The target is LRR_6, from Gemmata massiliana: MKLDVLDLSDNEIGKRGADALAASPGLESVRVLLLSGNPLRPSGVEAIVASAHLKSLQRITLPGKDIPPERQKEIRARFGSGVVVEF

The starting design is this 90-residue minibinder: QEITSIDVRIESEDSDTGEAEVEVEIVDSNGKTRTATADIDADGTVAMFRVEYEGDDDDDDDNDILLEILLKNLLPLLEKVLLLYKKKKQ

In silico complex, binder last:
């Protein structure tokens, strides 16, 4: 069994939850990860971006509050053109 | 602190779409109960898993603790949901 879409929008997820997501090998099959409406803070967003486990991702939404436009561009580049990144 | 039980219950199901709404109840070693709900597709390959804290005890515990527990147990939880759902279909 493989999880494909994980919608965690509007779940009051902070940095601890972001760290758990980033460290979870159970998410390697996930193609759509929705995290809008969560108070991840920049540090939480960076943890998600640095994750080694989001290998199948095709779409991700991230809270863009307090993420400068230049960093948003870098994050899009890091995920690559095969992933739709929305802030 | 440590998780002592995880209970999964199907709250509703739509046989036309194959979606099940489930409730996950988690109890830790201090006896504190945390509850989340999720919508899971019956085939298990596509799941819109939405985690929200839901309980009678409205303290300062946050969804982060619940999410961490769910993610550590993600595959076993999904297997339990699908098994329960298939039993009801049969």
């Amino acid at each position: 069994m493989k999880l494909d879409v994980l919608d965690l929008s509007d779940n009051e997820i902070g940095k601890r939850g972001a760290d758990a997501l980033a460290a979870s090998p159970g998410l390697e099959s996930v193609r759509v990860l929705l995290l809008s409406g969560n108070p991840l803070r920049p540090s939480g967003v960076e943890a998600i971006v640095a994750s080694a486990h989001l290998k199948s991702l095709q779409r991700i939404t991230l809270p863009g509050k307090d993420i400068p436009p230049e960093r948003q561009k870098e994050i899009r580049a890091r995920f690559g053109s095969g992933v739709v990144v929305e802030f | 602190q440590e998780i002592t039980s995880i209970d999964v219950r199907i709250e509703s199901e739509d046989s036309d779409t194959g979606e099940a709404e489930v409730e996950v109840e988690i109890v830790d070693s201090n006896g504190k109960t945390r509850t989340a709900t999720a919508d899971i597709d019956a085939d298990g390959t596509v799941a819109m898993f939405r985690v929200e804290y839901e309980g009678d005890d409205d303290d300062d515990d946050d969804n982060d603790i619940l999410l961490e527990i769910l993610l550590k147990n993600l595959l076993p939880l999904l297997e339990k949901v699908l098994l329960l759902y298939k039993k009801k279909k049969q």

The site combines a strand of the target (V5 to D7), the loop after it (L8 to G14), a helical patch including R16, A20 and L21, and the first few residues of the chain. The binder lays its fourth strand beside the target's strand and its helix across the helical patch. Below, residues numbered 45 and up belong to the binder, and lower numbers to the target.

Every structure and ranking here is a computed prediction, and none comes from an assay. Each design is compared with the reference, the best one so far.

The first mutation is Y53F, and the design ranks far higher. Y53, in a binder loop, has no steady contact with the target. F53 rests against the target's N11 and hydrogen-bonds to it through its own backbone. Removing the hydroxyl may let the ring and loop settle closer. This becomes the reference.

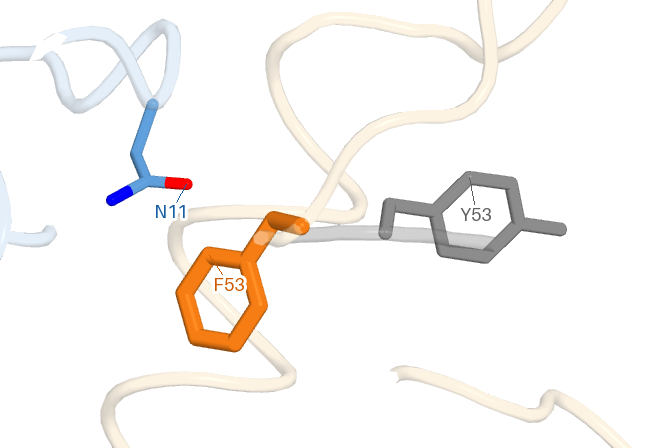
Y53F beside the target's N11, with the old side chain gray, the new one orange and target residues blue. The close-ups each come from a single predicted structure, whose polar contacts are dashed; the text follows the consensus of the predictions, so the two can differ.

L78F, in the helix, ranks lower. Both side chains lie against the target's M1 and L3, so the ring finds no new partner, while the binder's A47 loses a backbone hydrogen bond with D4. The extra bulk may disturb the neighbouring strand pairing.

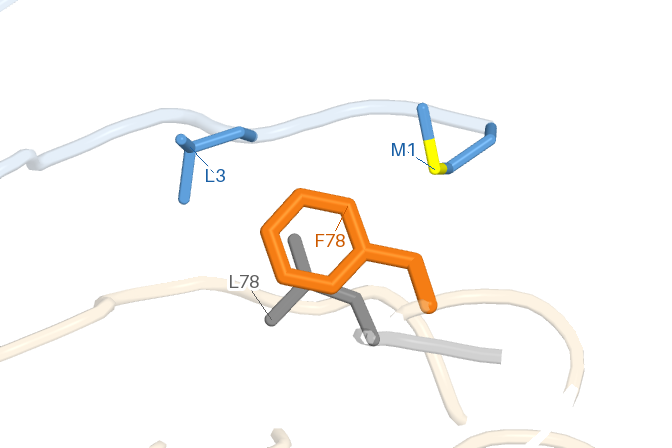
L78F with the target's M1 and L3.

Combining E52I with L78F puts the design far lower. F78 keeps the same partners, and the A47–D4 bond is again missing, despite new contacts from T45 and V46. The steeper fall suggests that I52 adds a cost, but the contacts don't show why: both versions of this loop residue only graze the target's N11.

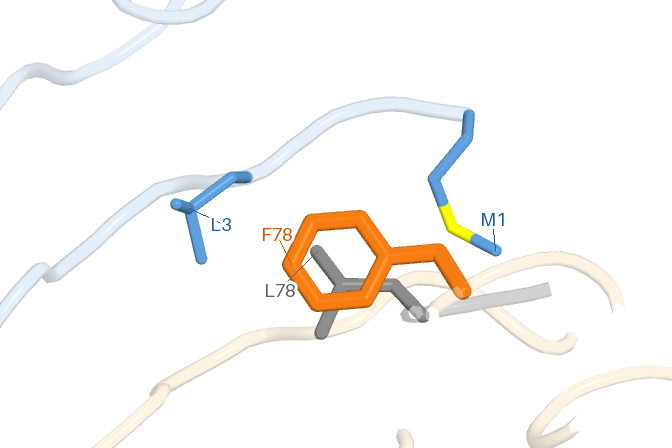
L78F, from the design with E52I, beside the target's M1 and L3.

R50N with K80S also ranks far lower, and the binder can no longer be placed reliably. In the reference, R50 reaches from the strand to form a salt bridge with the target's D7, while K80 makes no steady contact. Neutral asparagine cannot supply that bridge, a plausible cause, though K80S may contribute.

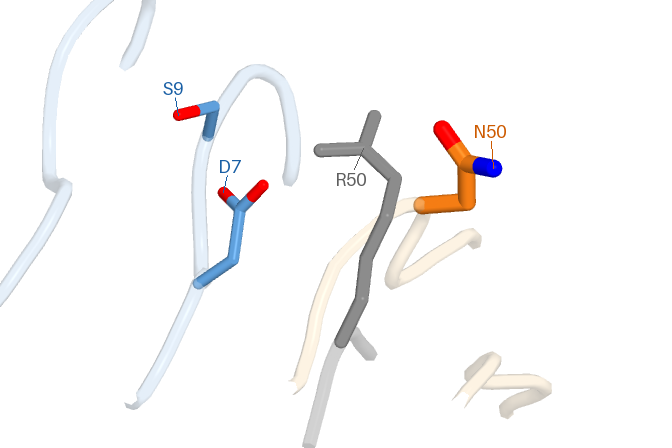
R50N laid onto the earlier pose, with the target's D7 and S9.

Next, E68Y ranks lower. From the helix, E68 forms a salt bridge with the target's R16 and touches A20. Tyrosine keeps only the A20 contact, and the binder's I65 also comes away from R16. That leaves the arginine less well held, which probably explains the drop.

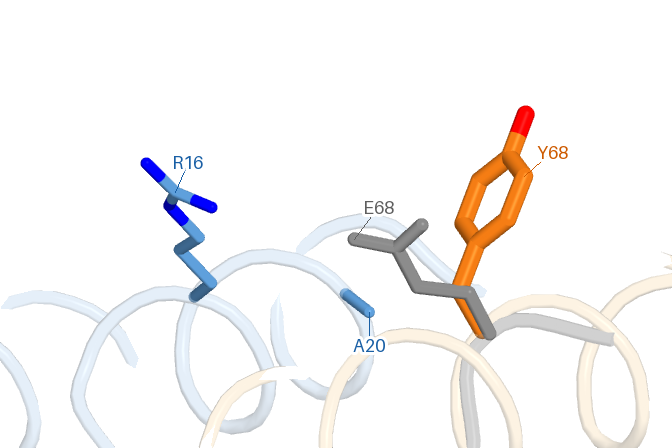
E68Y with the target's R16 and A20.

R50D on its own sends the design far lower. Aspartate still touches the target's D7, but two negative charges now face each other where there was a salt bridge. This supports the idea that D7 needs a positive partner.

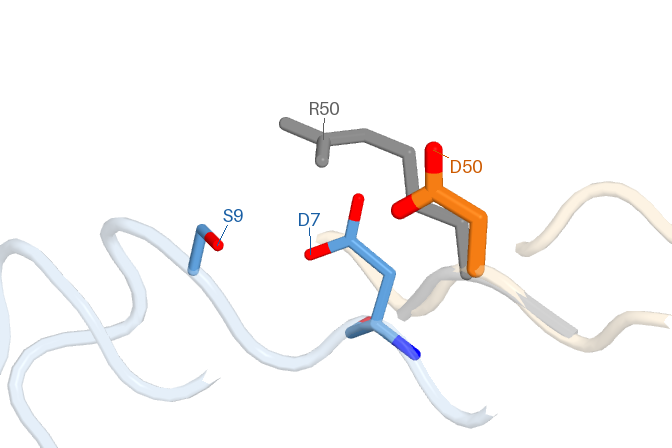
R50D with the target's D7 and S9.

With E68Q, the ranking is lower. Glutamine is nearly the shape of glutamate, without the charge. Like tyrosine, it touches A20, while both the salt bridge and the I65 contact with R16 disappear. Ring size alone is therefore unlikely to explain the E68Y result.

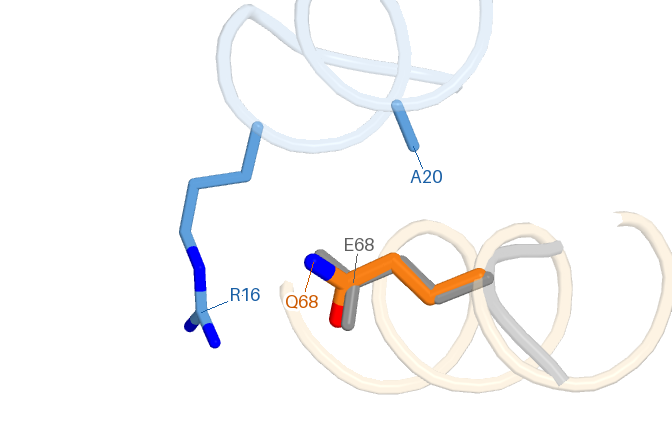
E68Q with the target's R16 and A20.

M48R and N63R together rank far lower. R48 gives up methionine's contact with the target's V5 for a salt bridge with D7, and R63 trades a hydrogen bond to N11's backbone for a bridge with E12. The binder shifts, however, and A47 and F49 lose backbone bonds with D4 and V5. The new charge pairs seem a poor exchange for the original strand alignment.

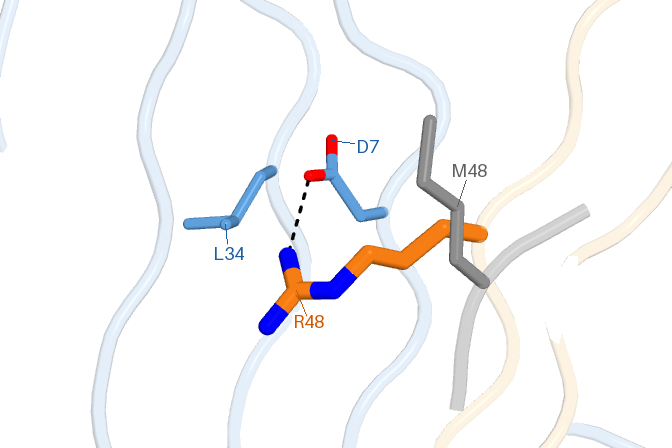
M48R with the target's D7 and L34, the old binder laid onto the new pose.

The design with R50K and L78Y ranks lower. K50 touches the target's D7 but, though positive, forms no salt bridge, perhaps lacking arginine's reach. Y78 stays against M1 and L3 and adds a hydrogen bond to L3's backbone. Either mutation could be responsible.

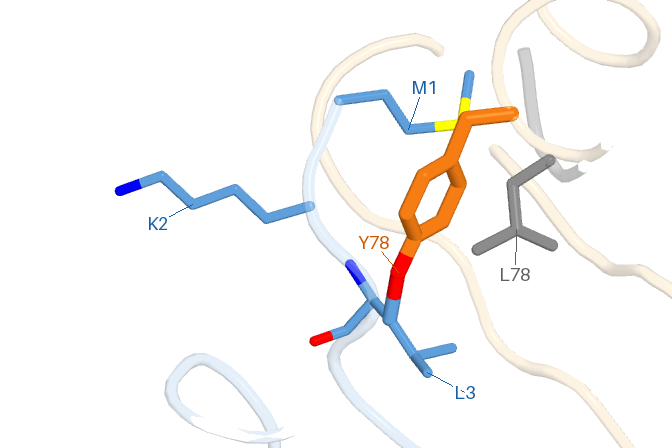
L78Y with the target's M1, K2 and L3.

E52K plus G55D leaves the ranking about level. K52 gains a hydrogen bond to the backbone of the target's D10, where glutamate only brushed N11. Position 55 has no steady contact either way. The loop appears to tolerate this polar pair, but it is not carried forward.

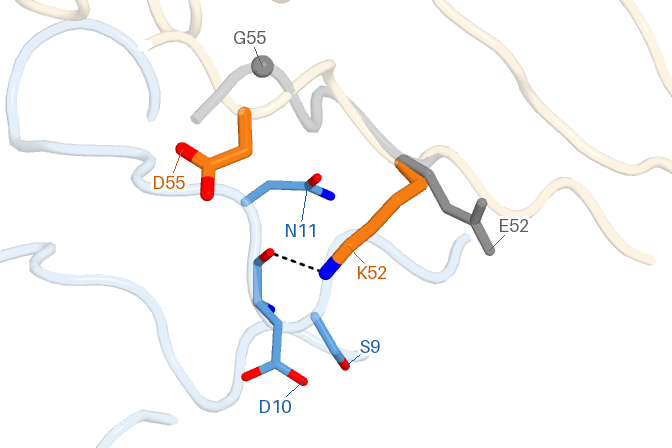
E52K and G55D with the target's S9, D10 and N11.

D60S with E68A ranks higher. Serine removes a negative charge close to the target's E12. Alanine gives up the salt bridge with R16 but sits against that residue, and I65 keeps its own contact there. Along the helix, L71 gains a contact with L8 and a backbone hydrogen bond to S24, although F53 and N63 loosen on N11.

Less repulsion and a closer-fitting helix could both help, and neither mutation is tested alone. The R16 salt bridge is evidently dispensable in this combination. Both mutations join Y53F in the new reference.

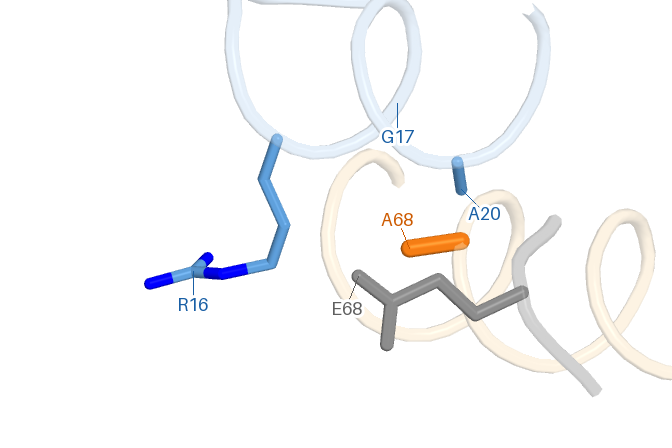
E68A with the target's R16, G17 and A20.

M48L with A68K falls far lower. L48 keeps the contact with the target's V5. K68 lies against A20 instead of R16, bringing a positive charge to an already positive patch, and the I65–R16 and L71–L8 contacts vanish. The lysine is a reasonable suspect, but M48L cannot be excluded.

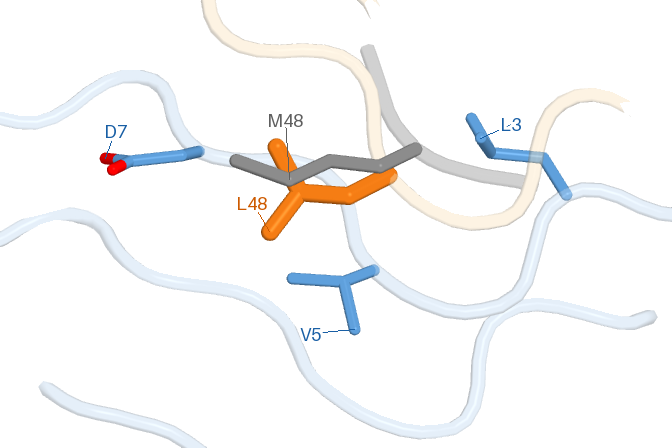
M48L with the target's L3, V5 and D7.

A47L, on the strand, ranks lower. Alanine and leucine make the same backbone hydrogen bonds with the target's D4 and V5, so the larger side chain adds no steady contact of its own. The contacts offer no clear reason for the loss.

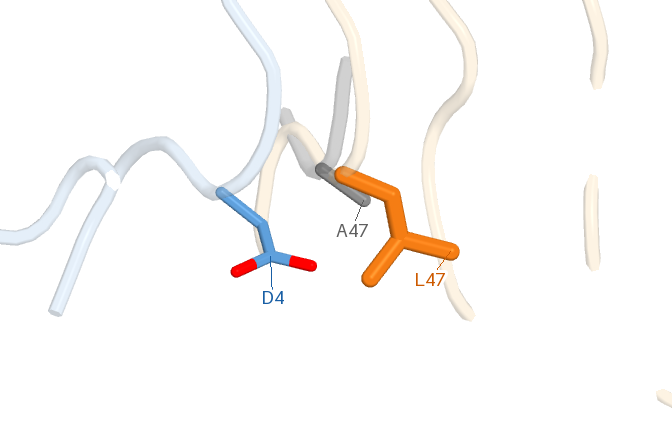
A47L with the target's D4.

Pairing L71R with L75I gives a far lower ranking. L71 nestles against the target's L8 and L21, whereas arginine leaves those leucines and ends up near R16, a like charge. I75 retains the M1 and G26 contacts. The binder shifts, and D64 loses its hydrogen bonds to the backbone of G14 and G17. Putting a charge in a hydrophobic position is the likelier cause, though it is not isolated.

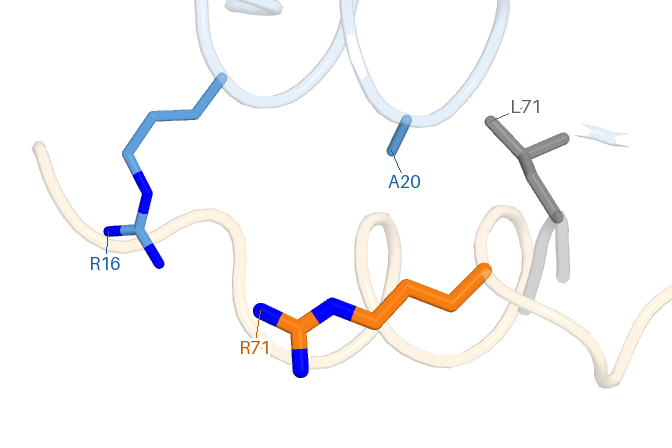
L71R with the target's R16 and A20, the old binder laid onto the new pose.

E79L ranks far lower too, with no dependable placement of the binder. E79 hardly reaches the target's M1, so direct contacts don't account for this. The glutamate may instead support the binder's own structure.

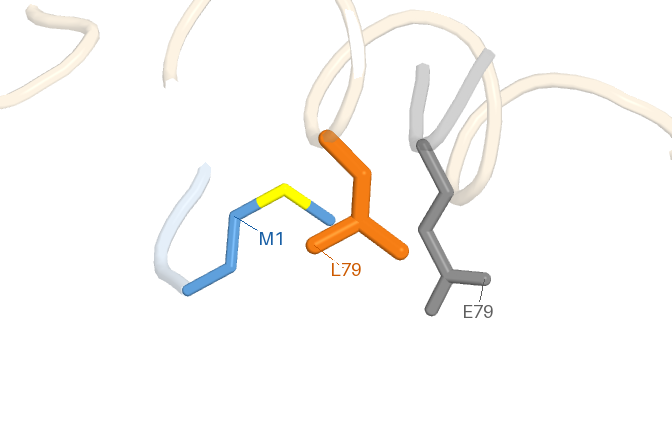
E79L with the target's M1.

For K72F, the design comes out far lower. Lysine skims the target's A20, and phenylalanine skims A20, A23 and S24 without settling against any. Trading a charge for a poorly buried ring may be costly, but the contacts say little.

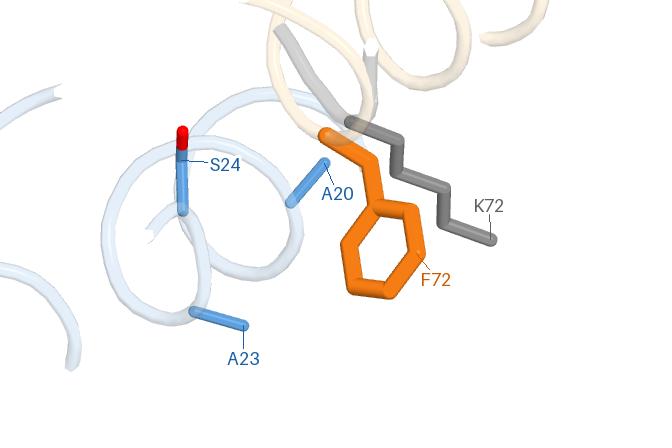
K72F with the target's A20, A23 and S24.

N63E and L82M rank far lower as a pair. N63 has only fleeting contact with the target's N11 and E12. Glutamate hydrogen-bonds to E12's backbone but brings a like charge close to its side chain. M82 touches M1 as leucine does, and the A47–D4 and I65–R16 contacts are lost. Repulsion may outweigh the new bond, although the two mutations can't be separated.

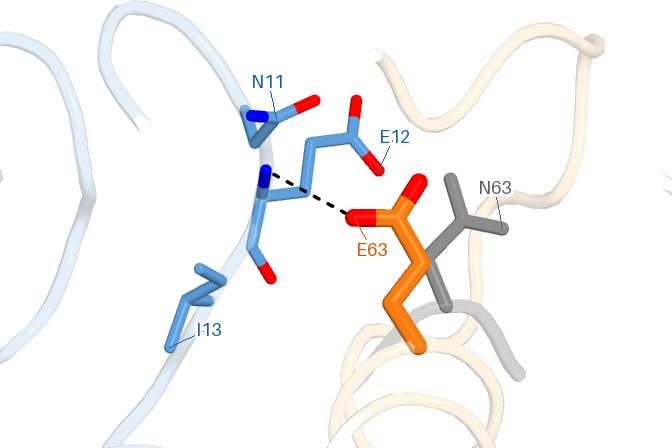
N63E with the target's N11, E12 and I13.

D61L with L82F lands far lower. L61 loses aspartate's faint contact with the target's R16, and F82 stays on M1. The A47–D4, I65–R16 and L71–L8 contacts all go, and the binder's D57 comes near the like-charged E12. Either mutation might unsettle the helix.

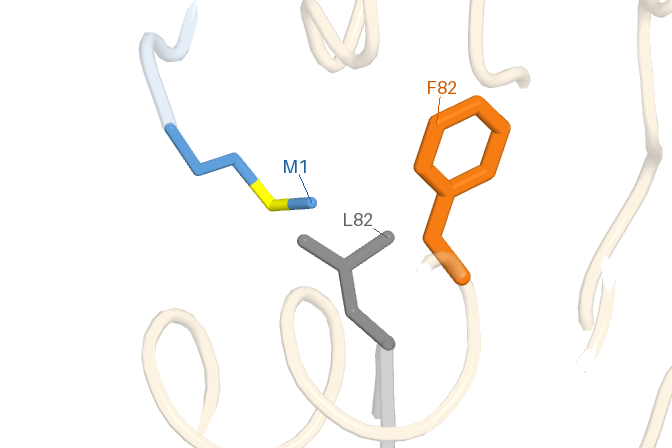
L82F with the target's M1.

L74Y ranks far lower. L74 lightly touches the target's L3, L6 and L27, while tyrosine presses against L3 and G26 and hydrogen-bonds to G26's backbone. Meanwhile L71 loses L8 and S24, and I65 loses R16. The ring probably makes its contacts by displacing the rest of the helix.

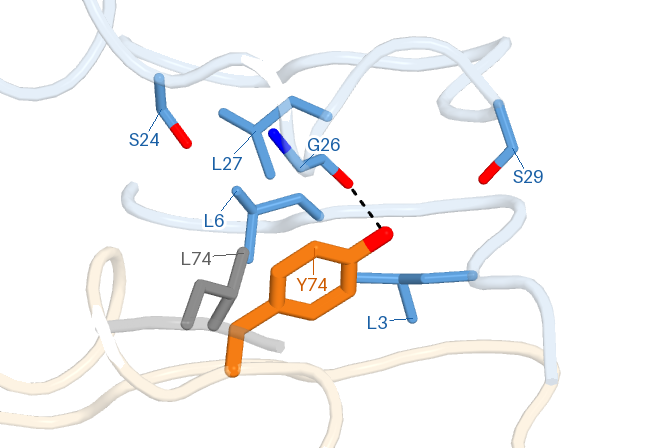
L74Y with the target's L3, L6, S24, G26, L27 and S29.

The best design overall carries Y53F, D60S and E68A. It ranks far higher than the start, and its interface is predicted with confidence: QEITSIDVRIESEDSDTGEAEVEVEIVDSNGKTRTATADIDADGTVAMFRVEFEGDDDDSDDNDILLAILLKNLLPLLEKVLLLYKKKKQ

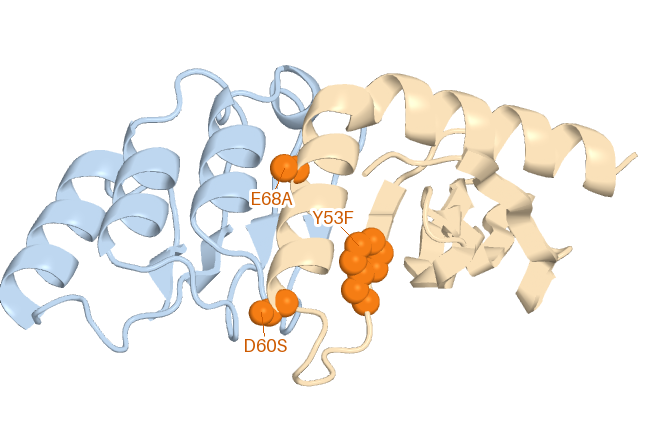
The final complex, with the target pale blue, the binder pale orange and side chains that differ from the start as orange spheres.

The predictions favor a binder that pairs its strand with the target's D4 to D7 through the backbones of A47, F49 and V51. That strand does best with a small residue at 47, hydrophobic side chains at 48, 49 and 51, and arginine at 50 facing D7. In the following loop, phenylalanine is preferred to tyrosine at 53, beside N11.

Along the helix, the favored arrangement has D64 bonding to the target's backbone at G14, R16 and G17, with I65 and a small A68 against R16, accompanied by a neutral S60 near E12. Leucines at 67, 71, 75, 78 and 82 cover the hydrophobic surface from I13 and L21 to M1.

The computed rankings argue against like charges near the target's D7, E12 or R16, aromatic rings at 72, 74 or 78, and leucine in place of E79. They also give little reward for a new hydrogen bond or salt bridge that comes at the expense of the strand pairing or the fit of the helix.